Biochemist: The target is the GST N-terminal domain of protein IN2-1 homolog B from Oryza sativa subsp. indica.

Target sequence: GTTRLYVAYHCPYAQRAWIARNYKGLQDKIKIVAIDLADRPAWYKEKVYPENKVPSLEHNNQVKGESLDLVKYIDTNFEGPA

Starting minibinder: MRERIRRLLRAILETMEPILKAGKFSSEEMAKRYKAIKAIYEDKSPSDFERVLKEFIEFFKPSHAKAHEAVVELLKELLR

Modelled complex:
């Protein structure tokens, strides 16, 4: 399935995971989906991440949150510079 | 070390570019900072890269202290 990183344009915590994804050269493997925090779509909480927060990473049909955990997860589960 | 710093700056700029293209920078000042940082990055000796990274870190400082600390922590992990 498609690997997706859910972010918000004004969220520095989401930017952590986004920078890590870019640093490792994973632009073709991890797609960015931007969430509008001022008007969060119902489908995000209902179908993606019940915590209703960004960042989250959808990988292997599972969704994980917490920005520092995601940086570590991206570093260890994908190839690229450490 | 210079290649890692340059790679990190490129990774940071690549998060800012989609936001700029969508018109979603929160201010014209943020757009000016992006353009200045990008110009320095594209024209540069390694000593300029450290200055640009420090300016990027300071960019988050006025917005939110916890967000600044989070970006600094990430950058320390990536640079080791």
């Amino acid at each position: 399935g498609t690997t997706r990183l859910y972010v918000a344009y004004h969220c520095p915590y989401a930017q952590r995971a986004w920078i890590a994804r870019n640093y490792k050269g994973l632009q073709d493997k991890i797609k960015i989906v931007a969430i509008d925090l001022a008007d969060r779509p119902a489908w995000y909480k209902e179908k993606v991440y019940p915590e209703n927060k960004v960042p989250s990473l959808e990988h292997n049909n599972q969704v994980k949150g917490e920005s520092l955990d995601l940086v570590k997860y991206i570093d260890t589960n994908f190839e690229g510079p450490a | 070390m210079r290649e890692r710093i340059r790679r990190l700056l490129r990774a940071i700029l690549e998060t800012m570019e989609p936001i700029l293209k969508a018109g979603k920078f929160s201010s014209e000042e943020m757009a000016k900072r992006y353009k200045a940082i990008k110009a320095i990055y594209e024209d540069k000796s390694p000593s300029d890269f450290e200055r640009v990274l420090k300016e990027f870190i300071e960019f988050f400082k006025p917005s939110h202290a916890k967000a600044h600390e989070a970006v600094v922590e990430l950058l320390k992990e990536l640079l080791r």

Structural biologist: Every structure and effect here is predicted, and none rests on binding measurements.

Biochemist: With the starting binder as template, the first mutant has alanine in place of Leu8, proline for Ala11, threonine for Ile19 and tyrosine for Ala22. On the target, Leu8 touches Tyr23, Ala11 touches Asn22 and Tyr23, Ile19 meets Tyr9 and Trp18, and Ala22 meets Tyr9. Does binding survive intact?

Structural biologist: No, it is predicted to weaken. The binder shifts, Ala8 and Arg7 let go of target Tyr23, and Thr19 hydrogen-bonds to target Tyr9 but loses Trp18. Smaller side chains and a helix-straining proline may both contribute.

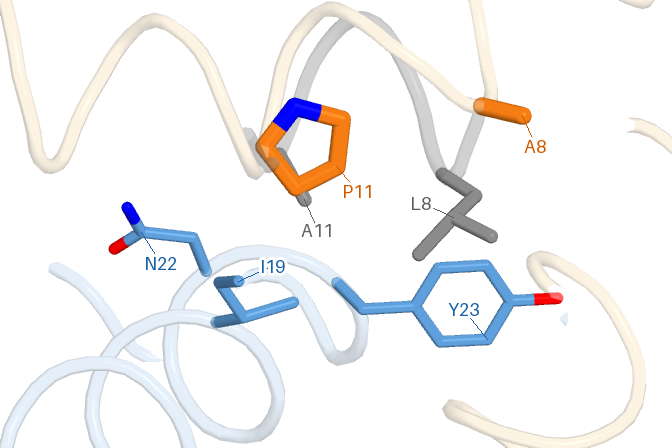
Proline for Ala11 and alanine for Leu8 near target Ile19, Asn22 and Tyr23, with old side chains gray, new ones orange and target residues blue. The close-ups each come from a single predicted structure, whose polar contacts are dashed; a bond that most other predictions lack is treated as absent in the text.

Biochemist: Next is glutamate in place of Arg7, which hydrogen-bonds to target Tyr23's backbone and touches Pro81, plus leucine for Ile12, which contacts target Ile19. Is affinity gained or lost?

Structural biologist: A large loss is predicted, with no reliable placement of the binder. Glutamate cannot donate arginine's hydrogen bond, though leucine may share responsibility.

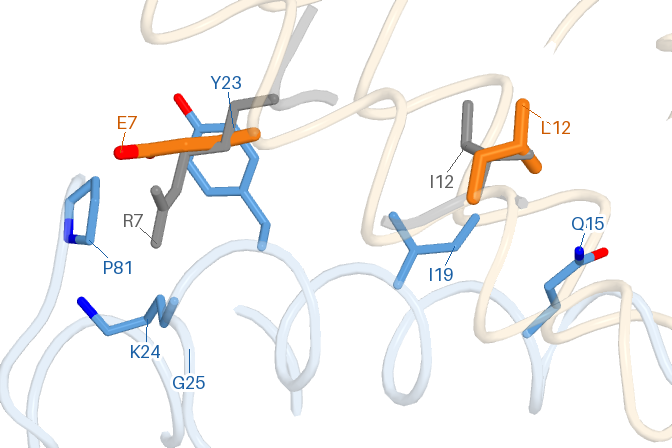
Glutamate for Arg7 and leucine for Ile12, overlaid on the template's pose near target Ile19, Tyr23 and Pro81.

Biochemist: Take tyrosine in place of Arg4, histidines for Ala11 and Thr15, and glutamate for Leu74. Arg4 grazes the target, Leu74 has no steady contact, and Thr15 lies against target Gln15, Trp18 and Ile19. Is binding preserved?

Structural biologist: No, predicted binding falls sharply, and the arrangement is uncertain. Histidine may crowd the spot Ala11 occupies.

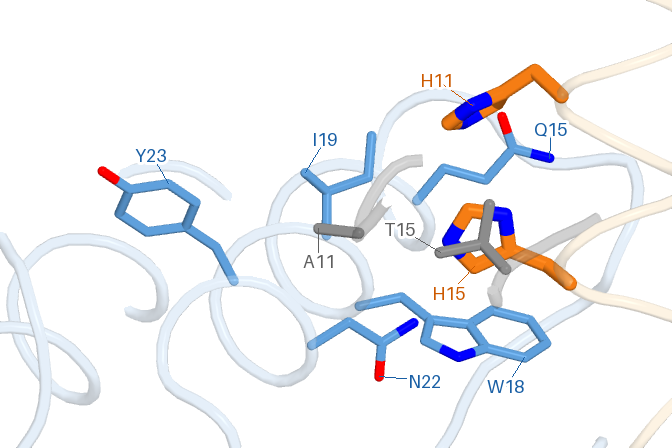
Histidines for Thr15 and Ala11 near target Trp18, Ile19, Asn22 and Tyr23.

Biochemist: Do glutamates in place of Ala11 and Ala67, with alanine for Leu74, weaken or strengthen association? Ala67 rests on target Pro12.

Structural biologist: They weaken it greatly in the prediction, leaving no dependable pose. Two close-fitting alanines become larger and charged, which could obstruct docking.

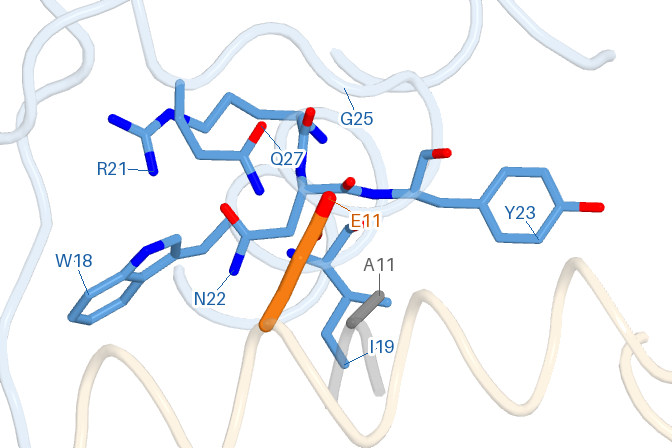
Glutamate for Ala11, overlaid on the template's pose near target Asn22 and Tyr23.

Biochemist: Consider valine in place of Thr15, aspartate for Pro18, glutamine for Lys24 and glycine for Lys66. Pro18 touches target Trp18, Lys24 contacts target Tyr9 and His10, and Lys66 brushes target Tyr13. Is this mutant worse?

Structural biologist: No, it is predicted to bind better and becomes the template. Val15 contacts target Trp18 and Ile19, Asp18 keeps Trp18, and Gln24 adds packing against target His10. Trading threonine's hydroxyl for a methyl plausibly suits the nonpolar patch, but no substitution is isolated.

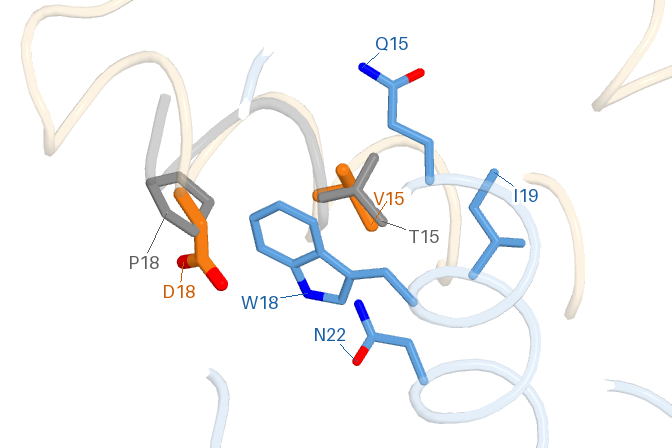
Valine for Thr15 and aspartate for Pro18 near target Trp18 and Ile19.

Biochemist: Does binding survive phenylalanine in place of Ile12, tyrosine for Val15, histidine for Gln24 and tryptophan for Gly66? The first three hold the contacts just described; Gly66 holds none.

Structural biologist: Not intact; predicted binding declines. Tyr15 reaches target Gln15 and Trp66 reaches target Pro12, but His24 loses the backbone hydrogen bond to target His10. That may outweigh the added packing.

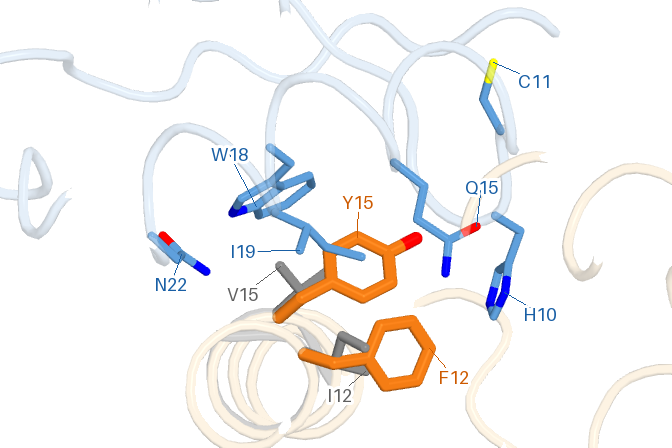
Tyrosine for Val15 and phenylalanine for Ile12 near target Gln15, Trp18 and Ile19.

Biochemist: Assess glutamate in place of Asp48, isoleucine for Val71 and leucine for Val72, none in steady contact with the target.

Structural biologist: Predicted affinity holds about level, so the template stays. These conservative replacements make no lasting contacts either.

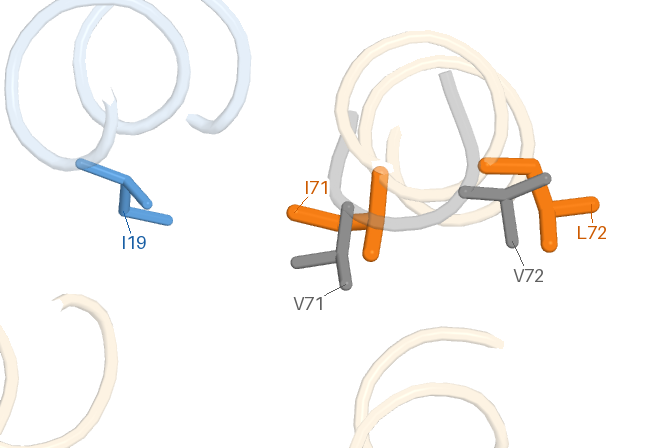
Isoleucine for Val71 and leucine for Val72, with target Ile19.

Biochemist: Is binding preserved with lysine in place of Ala11, glycine for Glu14, aspartate for Glu77 and isoleucine for Leu78? Ala11 adjoins target Asn22, Glu14 hydrogen-bonds to target Gln27, and the others lack steady contacts.

Structural biologist: No, it is greatly reduced in the prediction, with no trustworthy pose. Again position 11 grows, and glycine may loosen the helix while removing a hydrogen bond.

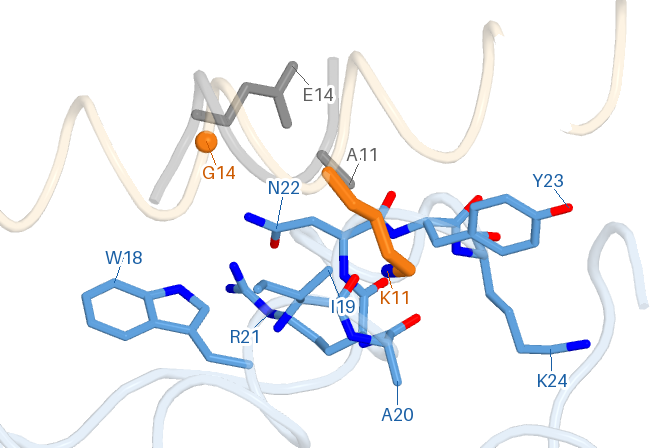
Lysine for Ala11 and glycine for Glu14, overlaid on the template's pose near target Asn22 and Tyr23.

Biochemist: What about phenylalanine in place of Ile12, glutamate for Gln24, lysine for Ala67 and tryptophan for Glu77? Only the first two currently touch the target, at Ile19 and at Tyr9 and His10. Weaker or stronger?

Structural biologist: Neither, by prediction, and the template stands. Phe12 keeps target Ile19, Glu24 retains the backbone bond to target His10, and Trp77 reaches target Val71 and Asp75. Extra contacts evidently need not bring a net gain.

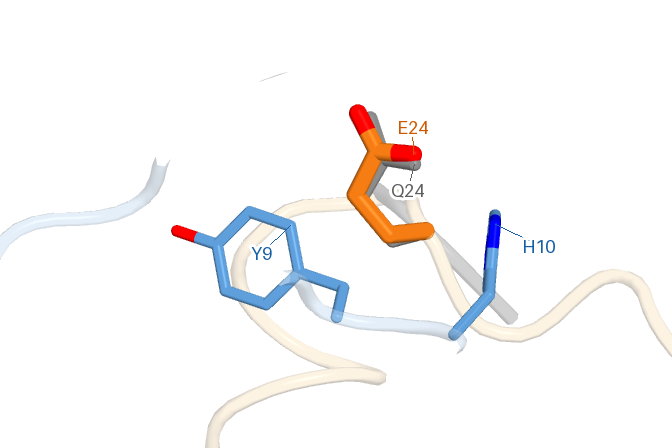
Glutamate for Gln24 beside target Tyr9 and His10.

Biochemist: Is a mutant worse with leucine in place of Phe56, glycine for His68 and isoleucine for Val71? None steadily touches the target.

Structural biologist: No, predicted binding improves, making it the template. The new residues make no steady contacts, but the binder shifts: Glu14 hydrogen-bonds to target Asn22 as Ala11 stops doing so, and Phe59 meets target Ile19. Repacking within the binder may be responsible.

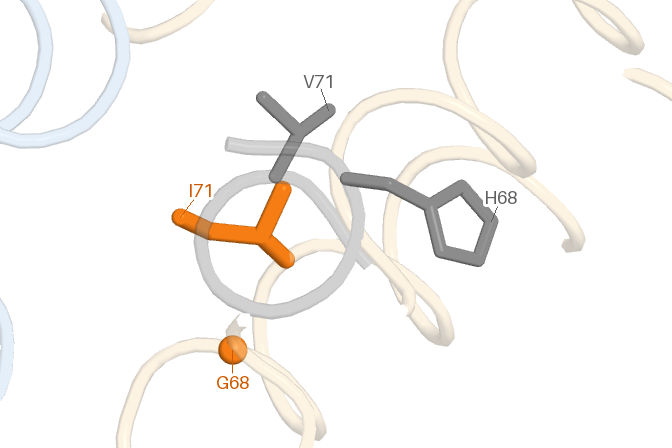
Glycine for His68 and isoleucine for Val71, with the old binder overlaid on the new pose.

Biochemist: Now arginines in place of Glu14 and Gln24, histidine for Phe59 and alanine for Ser63. On the target, Glu14 bonds to Asn22 and Gln27, Gln24 to His10, Phe59 covers Pro12, Arg16 and Ile19, and Ser63 grazes Arg16. Does binding survive intact?

Structural biologist: No, it weakens in the model. Arg14 loses both hydrogen bonds, Arg24 bonds only through its backbone, and His59 gives up target Ile19. Polar and nonpolar fit both seem to suffer.

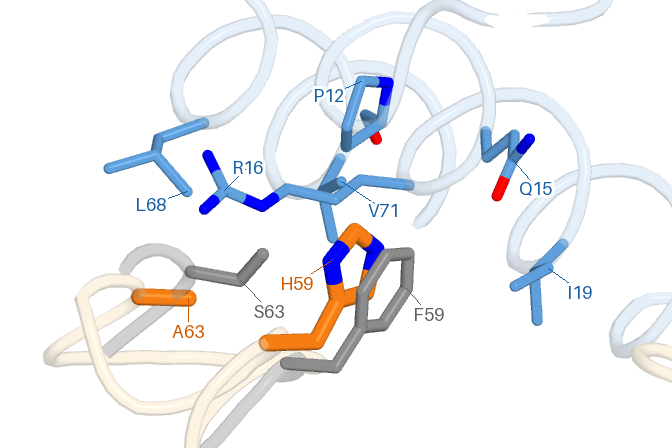
Histidine for Phe59 and alanine for Ser63 near target Pro12, Arg16 and Ile19.

Biochemist: Assess alanine in place of Arg7, which bonds to target Tyr23, with leucine for Ile12, which lies against target Ile19.

Structural biologist: It is likely to lose affinity. Leu12 keeps its contact, while Ala7 still touches target Tyr23 but loses the hydrogen bond and Pro81. I suspect the missing arginine, although both mutants lacking it also carry Leu12.

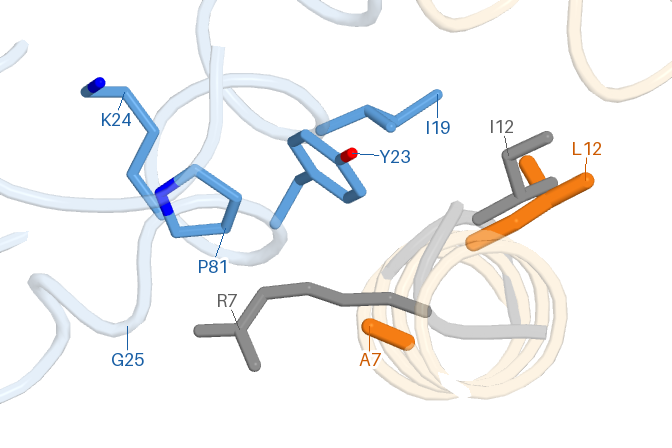
Alanine for Arg7 and leucine for Ile12 near target Ile19, Tyr23 and Pro81.

Biochemist: Is binding preserved with serine in place of Arg2, which has no steady contact, and glycine for Ala67, now against target Asp75?

Structural biologist: Preserved and improved, by prediction, so this becomes the template. Gly67 forms a backbone hydrogen bond to target Asp69, though Phe59 loses target Ile19. Glycine perhaps allows a closer approach; Ser2 could also contribute indirectly.

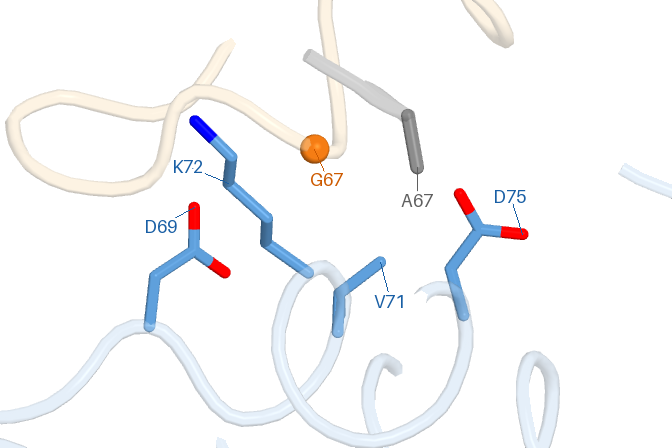
Glycine for Ala67 near target Asp69 and Asp75.

Biochemist: Take methionine in place of Ile12, phenylalanine for His64, glutamate for Ala65 and leucine for Val72. Ile12 contacts target Ile19, His64 and Ala65 skim target Tyr13 and Asp69, and Val72 has no steady partner. Weaker or stronger?

Structural biologist: Weaker, as modelled. Met12 keeps target Ile19 and the others make no steady contact, so the contacts explain little.

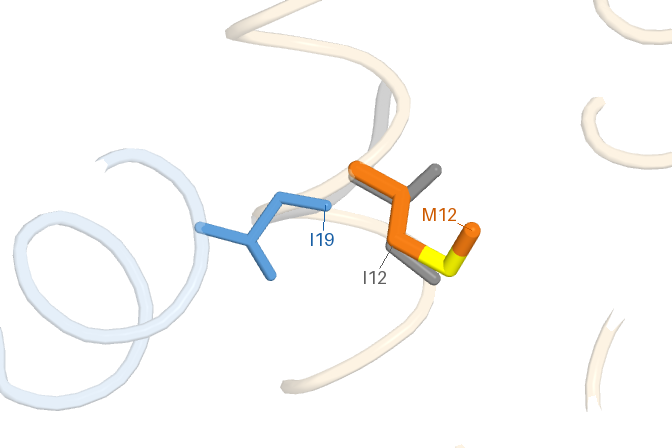
Methionine for Ile12 beside target Ile19.

Biochemist: Is binding worse with alanine in place of Leu8, arginine for Ala22 and tyrosines for Phe59 and Phe60? On the target, these touch Tyr23, Tyr9, Pro12 and Arg16, and Arg16 and Ile19, respectively.

Structural biologist: Yes, it is predicted to be worse. Arg22, Tyr59 and Tyr60 hydrogen-bond to target Tyr9, His10 and Gln15, but the binder shifts, costing Glu14 and Gln24 a hydrogen bond each. The new bonds may come at the expense of the existing fit.

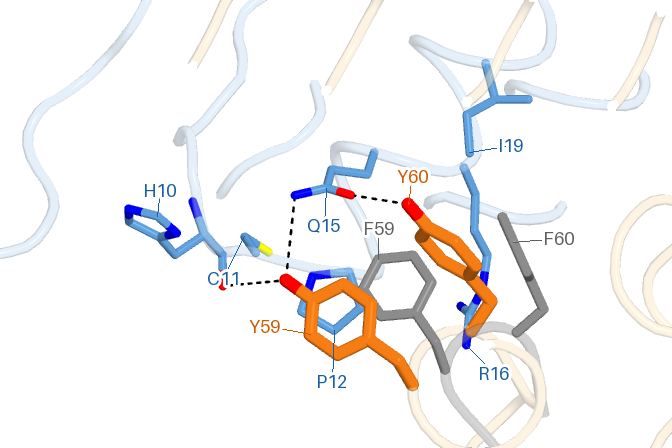
Tyrosines for Phe59 and Phe60 near target His10, Pro12, Gln15 and Arg16, with the old binder overlaid on the new pose.

Biochemist: Does binding survive glutamate in place of Phe60, which lies on target Arg16 and Ile19, and phenylalanine for His64, which skims target Tyr13?

Structural biologist: No, the predicted loss is large. Glu60 forms a salt bridge with target Arg16 and Phe64 meets target Tyr13, but the binder moves and Phe59 loses its contacts. An ion pair apparently cannot replace the aromatic packing.

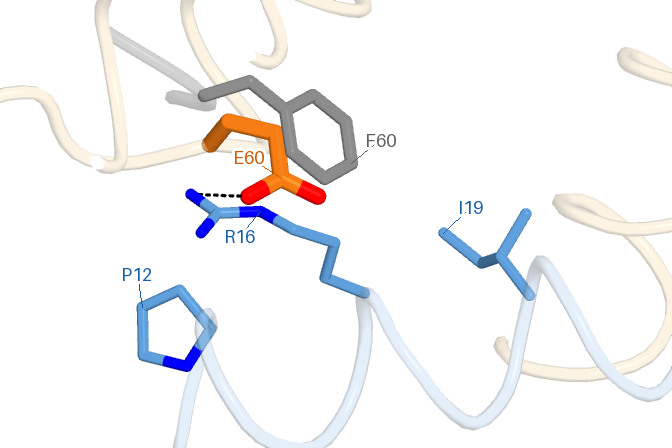
Glutamate for Phe60 near target Pro12, Arg16 and Ile19, with the old binder overlaid on the new pose.

Biochemist: Which design is best overall?

Structural biologist: The template carrying Ser2, Val15, Asp18, Gln24, Leu56, Gly66, Gly67, Gly68 and Ile71. It has a confidently modelled interface and far better predicted binding than the start.

Final sequence: MSERIRRLLRAILEVMEDILKAGQFSSEEMAKRYKAIKAIYEDKSPSDFERVLKELIEFFKPSHAGGGEAIVELLKELLR

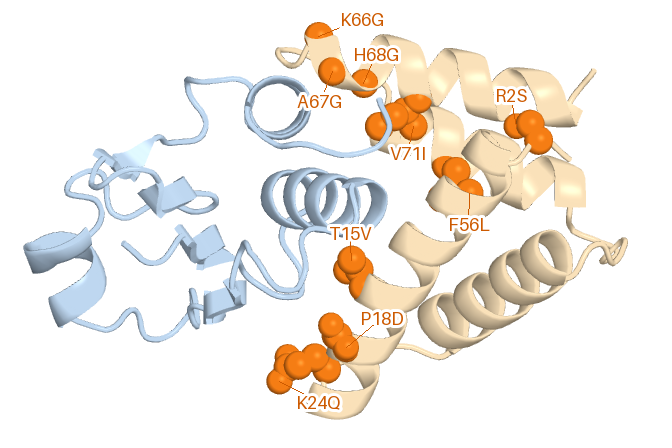
The final complex, with target pale blue, binder pale orange and side chains differing from the start as orange spheres.

Biochemist: What does this target want from a binder?

Structural biologist: The predictions favor nonpolar side chains at binder positions 8, 12, 15 and 19, against target Tyr23, Ile19, Trp18 and Tyr9, with small alanine at 11. Phenylalanines at 59 and 60 cover target Pro12, Arg16 and Ile19. Around that packing, they favor hydrogen bonds from Arg7 to target Tyr23, Glu14 to Asn22 and Gln27, Gln24 to His10, and Gly67's backbone to Asp69. They argue against enlarging position 11, replacing Arg7 or Glu14, and making the phenylalanines polar. Since every mutant combines substitutions, these individual preferences remain inferences.